The target was a DUF3850 domain-containing protein from Gluconobacter.

Target sequence: MRRIHELKTAPIYYESVVLRQKTAEVRLDDRGYQVGDLVELYPWTEALGRIGTNSIVREITFILHADEGPWLSPGHVMLCFGDPA

Starting minibinder sequence: MKDKEGLKVFIYVAEEKGELVFYIVAYDKNGKEVFAEKGSLTDEAVNKSLEKLKKFLSEEYGVKDAEEAKEFLRKKSYFNSEEAEKIVDKIQ

The two are predicted to dock like this:
């Protein structure tokens, strides 16, 4: 069974993921992300918490690690994602 | 007065535990969350939050009255549904 990572996402970015405009996410790698893992993104606000019960599921297809170049802060990854296979 | 063209507004209607709930959230030009309201989708709760939204738009962005607020919000807000769009129509 594939791992699913639940990711709080600001509503404006969540909607961009739904529309397939935003296809990557930069985060601290506190989870040990792997290609093939699923991410469940859901809309979240600092003041109000989660908005509704909607979410979207994507699959991690590529990961850029911070140690591969100067583009990311230490310990961070860029998760590239698409439709689940 | 801040430029309202930099404000991003999100109006959302969702079902939570069998009830409809509305959310109104706004972000400034820098992406900072600067307004947030939530309530049951009832006339009373919606009107209460819309009064706060009008006051916020007036005080921070110079939006002068209800008609200007409706025009701005209809054109510039992201709505997740027709139900969310109807919320703006209730501004007085």
């Amino acid at each position: 069974m594939r791992r699913i990572h639940e990711l709080k996402t600001a509503p404006i970015y969540y909607e961009s993921v739904v529309l397939r405009q935003k296809t990557a996410e930069v985060r601290l790698d506190d989870r040990g992300y792997q290609v093939g893992d699923l991410v469940e993104l859901y809309p979240w606000t600092e003041a109000l918490g989660r908005i509704g019960t909607n979410s979207i599921v994507r699959e991690i297809t590529f990961i850029l690690h911070a140690d591969e170049g100067p583009w990311l802060s230490p310990g961070h990854v860029m998760l590239c994602f698409g439709d689940p296979a | 007065m801040k430029d309202k063209e930099g404000l991003k507004v999100f109006i959302y209607v969702a079902e939570e535990k069998g009830e409809l709930v509305f959310y109104i959230v706004a972000y400034d030009k820098n992406g900072k969350e600067v307004f947030a309201e939530k309530g049951s989708l009832t006339d009373e709760a919606v009107n209460k939050s819309l009064e706060k939204l009008k006051k916020f738009l007036s005080e921070e962005y110079g939006v002068k009255d209800a008609e200007e607020a409706k025009e701005f919000l209809r054109k510039k807000s992201y709505f997740n549904s027709e139900e969310a769009e109807k919320i703006v129509d209730k501004i007085q």

All structures and binding changes described here were computed predictions, not experimental observations.

The first candidate, Y23I/V25M in the binder's second strand, was predicted to disfavor binding. Binder Tyr23 had rested against target Leu48 and Ile51 and hydrogen-bonded to the Gly52 backbone, while binder Val25 met target Thr45. The candidate could not be placed reliably on the target. Isoleucine lacks the reach and hydroxyl of tyrosine, a plausible cause, although Met25 may also have contributed.

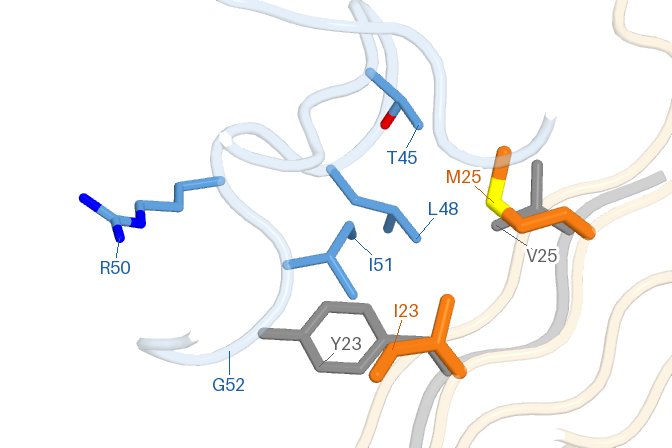
Y23I/V25M beside target Thr45, Leu48, Ile51 and Gly52, with old side chains gray, new ones orange and target residues blue. The close-ups each come from a single predicted structure, whose polar contacts are dashed; only those that persist from model to model count as bonds in the text.

With E33R/Y78K, two binder loops were modified, and predicted affinity fell. Binder Glu33 had hydrogen-bonded to the target backbone at Glu46 and Ala47, and binder Tyr78 to target Glu15. No dependable complex emerged, but arginine cannot replace a carboxylate as a hydrogen-bond acceptor, which may have mattered.

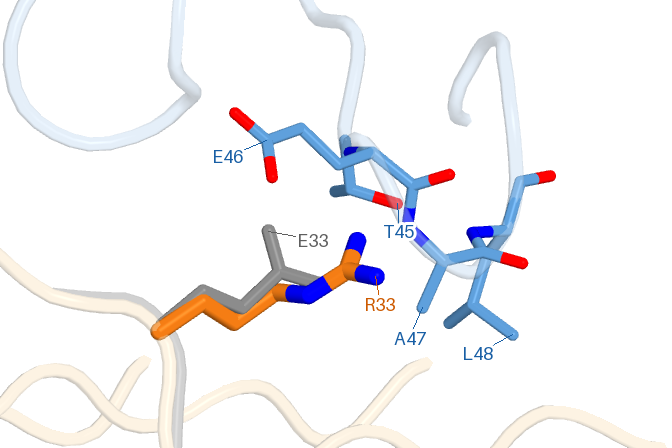
E33R, overlaid on the earlier pose, near target Glu46 and Ala47.

When E16H/Y78H was introduced, the computed verdict for binding was essentially no change. Binder Glu16 had hydrogen-bonded to the backbone of target Gly52, and binder Tyr78 to target Glu15. Neither histidine held a steady contact, although binder Tyr12 now lay against Glu15. Both original contacts therefore seemed dispensable, but the starting sequence remained the working design.

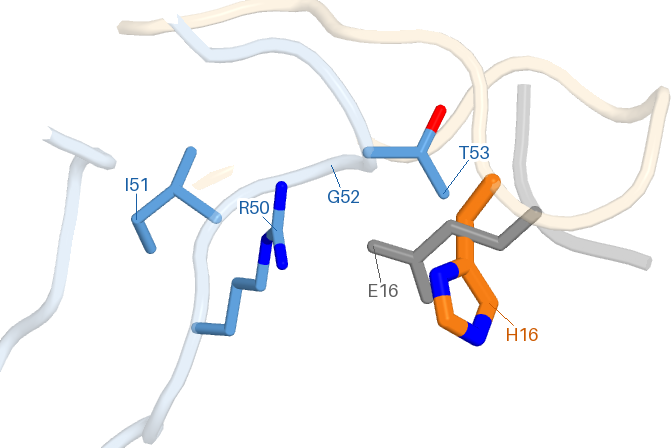
E16H beside target Ile51, Gly52 and Thr53.

E16M/E33R, within the binding region, was expected to disfavor binding. It removed both binder carboxylates that had bonded to the target backbone, and the resulting arrangement was uncertain. Because the loss of Glu16 had just been tolerated, suspicion fell on Arg33, though that substitution was never tested alone.

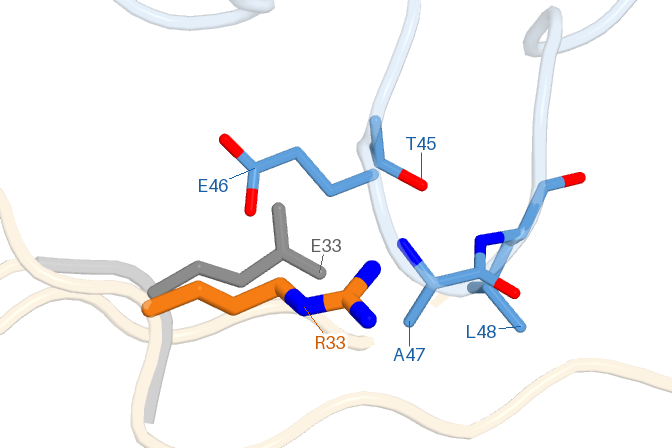
E33R, superimposed on the earlier pose, with target Thr45 to Leu48.

Through Y23K/Y78I the binder exchanged two tyrosines, and its modelled affinity dropped. The new contacts could not be assigned. A flexible, charged lysine was probably a poor replacement for the ring covering target Leu48 and Ile51, and isoleucine offered no hydroxyl to target Glu15.

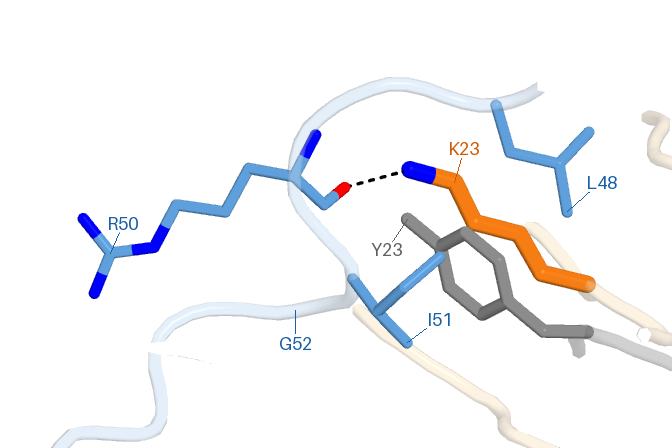
Y23K near target Leu48, Ile51 and Gly52.

For Y12E/Y78M, the predicted verdict was impaired binding. Binder Tyr12 had leaned on target Ile51, and binder Tyr78 on target Glu15, whereas the candidate found no convincing orientation. Placing a carboxylate beside hydrophobic Ile51 and near acidic Glu15 may have been costly, but its effect was inseparable from that of Met78.

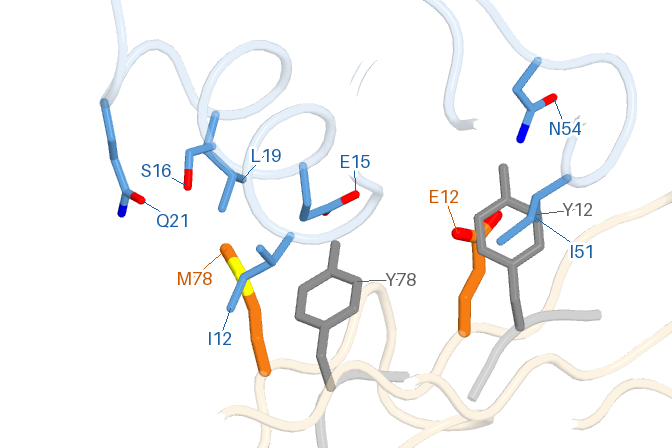
Y12E/Y78M with target Ile12, Glu15 and Ile51.

A14D/E60N, in the binder's first strand and first helix, was predicted to favor binding. Binder Ala14 had only grazed target Gly52, whereas Asp14 settled against it and hydrogen-bonded to both the backbone and side chain of target Thr53. A short carboxylate suits such a loop, where an amide and a hydroxyl can both donate hydrogen bonds. Binder Tyr12 also gained packing against target Pro43, and binder Tyr23 against Gly52, which binder Glu16 released. Position 60 had no lasting contact before or after, making Asp14 the likelier contributor. Both substitutions entered the working design.

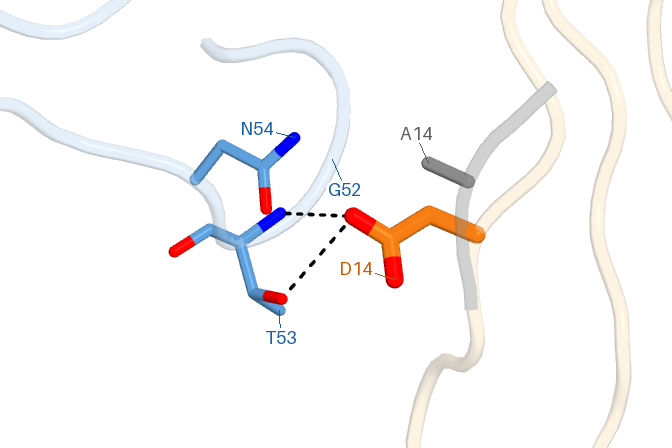
A14D beside target Gly52, Thr53 and Asn54.

The new working design was modified through F10N/Y12H, and its computed affinity fell sharply. Binder Phe10 had covered target Pro11, Ile12 and Glu15, while binder Tyr12 hydrogen-bonded to Glu15 and touched target Pro43 and Ile51. No trustworthy complex was obtained. The smaller, more polar side chains presumably could not cover this largely nonpolar surface.

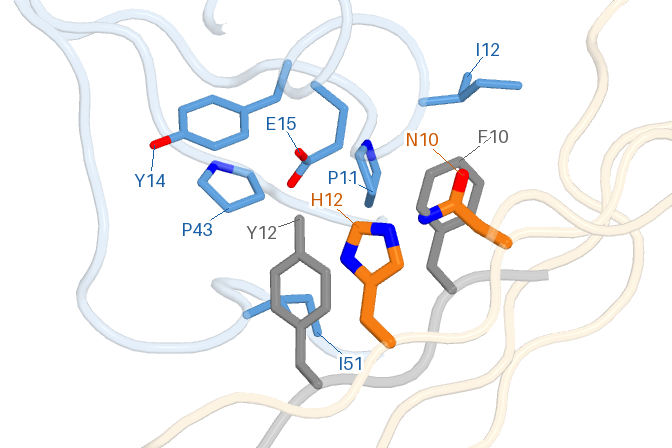
F10N/Y12H among target Pro11, Ile12, Glu15, Pro43 and Ile51.

When Y12F/E33D was introduced, the prediction was a large impairment of binding. Phenylalanine lacked the hydroxyl with which binder Tyr12 had bonded to target Glu15, and aspartate shortened the side chain that had reached the backbone of target Glu46 and Ala47. The candidate's placement was unresolved, but the result suggested that at least one of these polar contacts had exacting requirements.

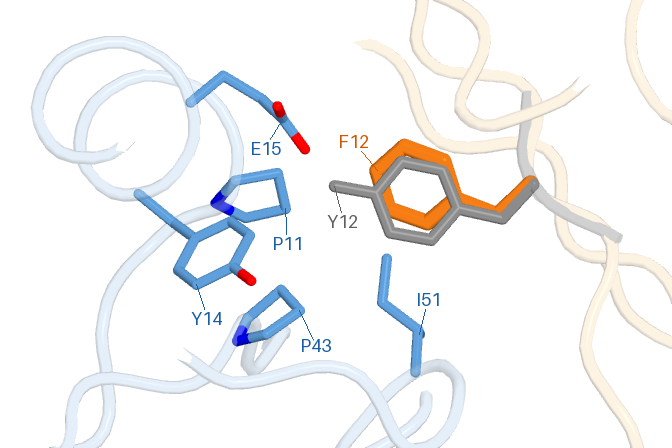
Y12F, overlaid on the earlier pose, near target Glu15, Pro43 and Ile51.

K2S/G31K, in the binder's loops, was predicted to favor binding strongly. Binder Gly31 had made no stable contact, but Lys31 lay against target Ile12 and Tyr13, probably because its long methylene chain suited their aliphatic and aromatic surfaces. Binder Tyr27 gained contact with Ile12, binder Tyr12 exchanged target Pro43 for Pro11, and binder Glu33 let go of target Glu46. Position 2 had no steady contact in either form, which pointed to Lys31 without isolating it. Both substitutions were carried forward.

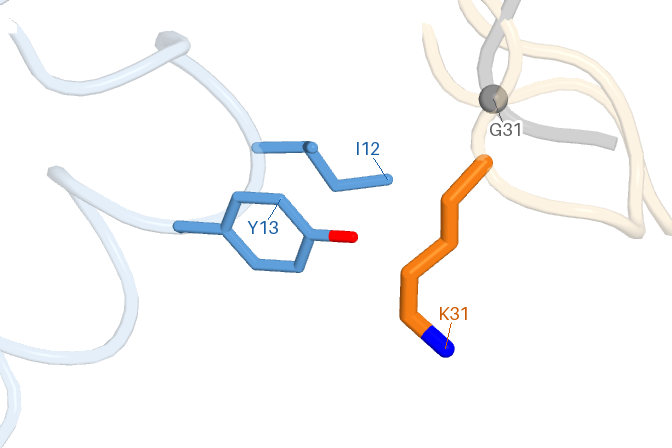
G31K beside target Ile12 and Tyr13.

With F10I/A36Y added to this working design, modelled affinity declined. Binder Ile10 retained target Pro11 but lost the contacts that phenylalanine had made with Ile12 and Glu15. Binder Tyr36 reached target Ala47 as well as Leu48, which alanine had already touched. That gain apparently failed to offset the losses, which included the backbone hydrogen bond of binder Tyr23 and the contact of binder Lys31 with Ile12.

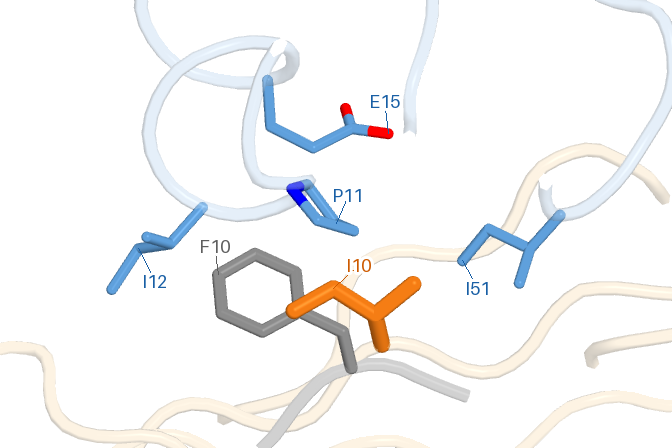
F10I with target Pro11, Ile12 and Glu15.

For Y23I/K31M, the computed verdict was severely impaired binding. Binder Tyr23 had engaged target Leu48, Ile51 and Gly52, and binder Lys31 target Ile12 and Tyr13, but their replacements could not be located with confidence. The result agreed with the earlier losses on replacing Tyr23, although removal of the lysine's charge may have added to it.

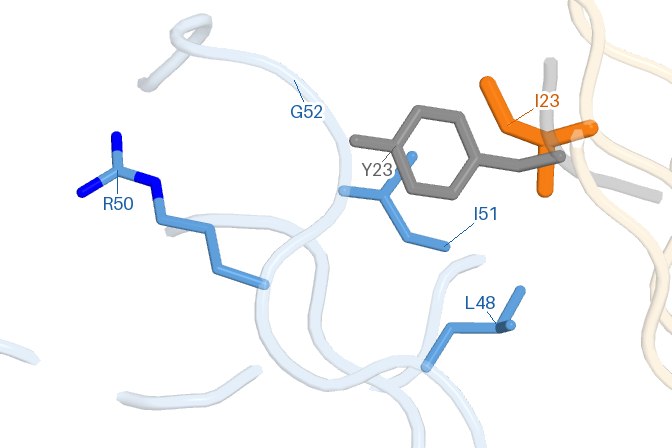
Y23I near target Leu48, Ile51 and Gly52.

I24A/V25T, in the binder's second strand, had a neutral influence on predicted binding. Position 24 only brushed target Leu48 before and after. Thr25 loosened the contact of valine with target Thr45, which binder Glu33 now met instead. Threonine's similarity to valine in size may explain the tolerance. The working design was left unchanged.

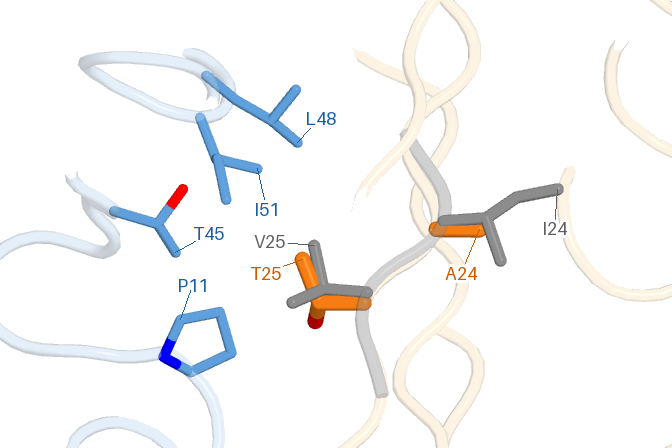
I24A/V25T among target Pro11, Thr45, Leu48 and Ile51.

The binder was next altered through K31V/E37Y, and its expected affinity fell steeply. No reliable binding geometry was found. Valine was probably too short to reach target Ile12 and Tyr13 as lysine had. Binder Glu37 had scarcely met target Leu48, so its contacts gave little clue to the tyrosine's role.

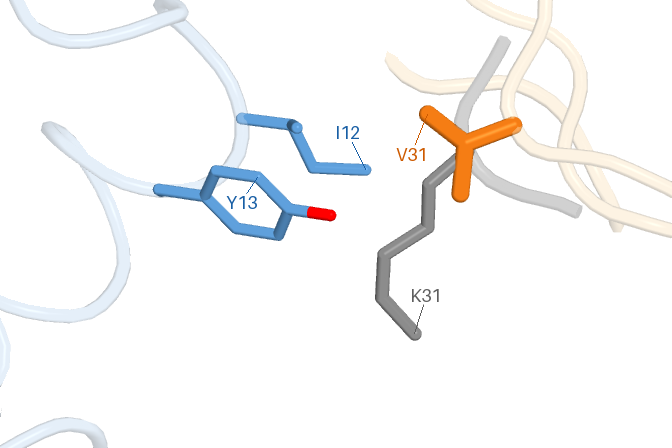
K31V beside target Ile12 and Tyr13.

When F10V/V25W was introduced, binding was predicted to be greatly impaired. Of the target residues that phenylalanine had covered, binder Val10 kept only Ile12, while binder Trp25 met target Pro11 and Ile51 in place of Thr45. Despite new packing by binder Tyr12 and Tyr78, binder Asp14 lost its hydrogen bonds to target Thr53. Redistributing bulk between the strands may thus have shifted the sheet on the target.

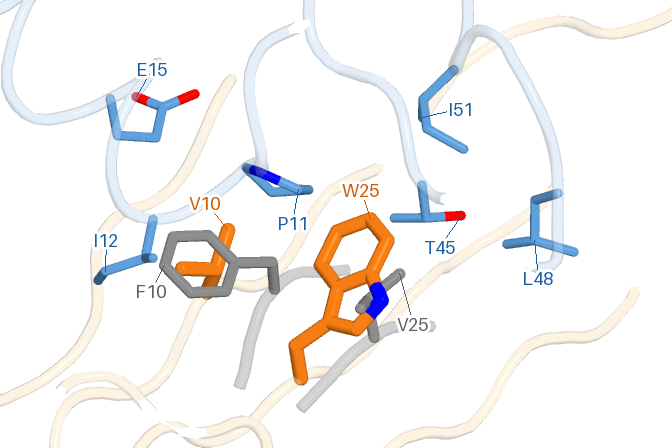
F10V/V25W with target Pro11, Ile12, Thr45 and Ile51.

Y27W/K38V, within the binding region, strongly disfavored modelled binding. Binder Tyr27 had fitted against target Ala10, Pro11 and Ile12, and binder Lys38 against target Leu48. The indole may have been too large or the valine too short, but without a credible complex these possibilities could not be distinguished.

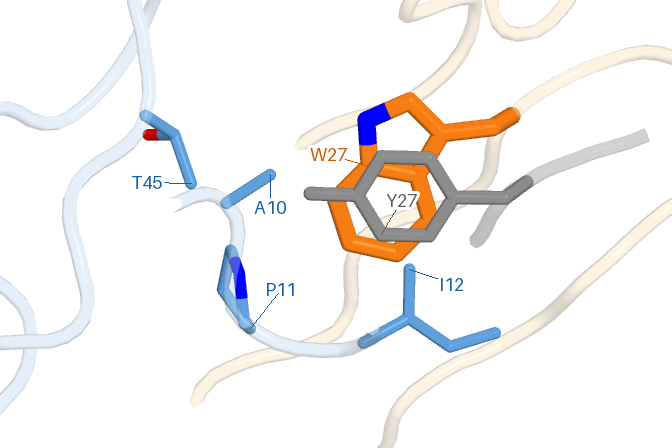
Y27W near target Ala10, Pro11 and Ile12.

On modification through F10L/Y78D, predicted affinity fell substantially. Binder Leu10 kept target Pro11 but not Ile12 or Glu15, and binder Asp78 lost the tyrosine's hold on Glu15, possibly through charge repulsion. Binder Tyr12 also parted from Pro11 and lost its bond to Glu15, and binder Asp14 no longer rested on target Gly52. Contacts gained by binder Glu33 at target Thr45 and Glu46 apparently did not compensate.

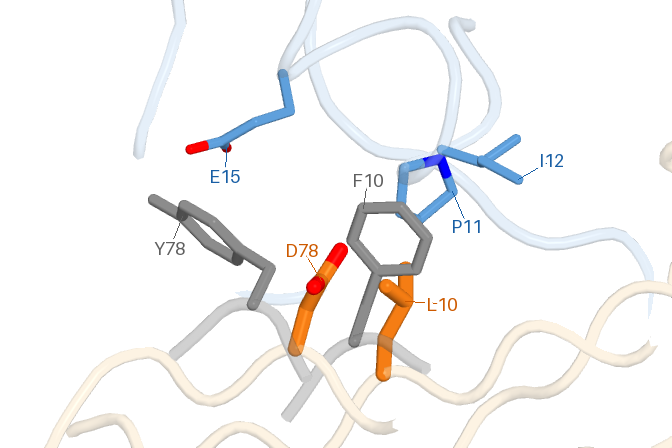
F10L/Y78D with target Pro11, Ile12 and Glu15.

The best design overall carried K2S/A14D/G31K/E60N. It had a confidently modelled interface and was predicted to bind far better than the starting sequence.

Final sequence: MSDKEGLKVFIYVDEEKGELVFYIVAYDKNKKEVFAEKGSLTDEAVNKSLEKLKKFLSENYGVKDAEEAKEFLRKKSYFNSEEAEKIVDKIQ

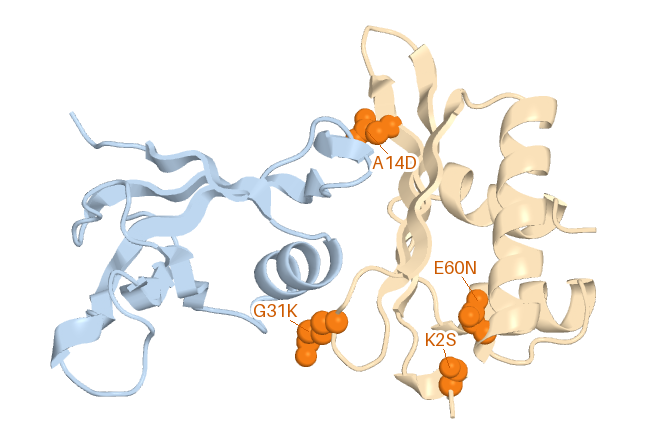
The final complex, with the target pale blue, the binder pale orange and the side chains that differ from the start shown as orange spheres.

Taken together, the predictions favored an aromatic binder sheet spanning two target patches. Binder Phe10 and Tyr27 covered target Pro11 and Ile12, while binder Tyr23 covered target Leu48 and Ile51 and bonded to the Gly52 backbone. Binder Tyr12 bridged the patches and offered a hydroxyl to target Glu15. At the margins, the predictions favored a short hydrogen-bond acceptor at binder position 14 for target Thr53, and a long lysine at position 31 for target Ile12 and Tyr13. A compact residue at binder position 25, together with Ala36, Lys38 and the seemingly less essential Tyr78, completed the surface.

Since all substitutions came in pairs, individual effects remained inferences. With that caveat, the changes to avoid were replacing the binder's central aromatics with smaller or charged residues, removing their hydroxyls, adding bulk at positions 25, 27 or 36, and replacing Lys31 or Glu33.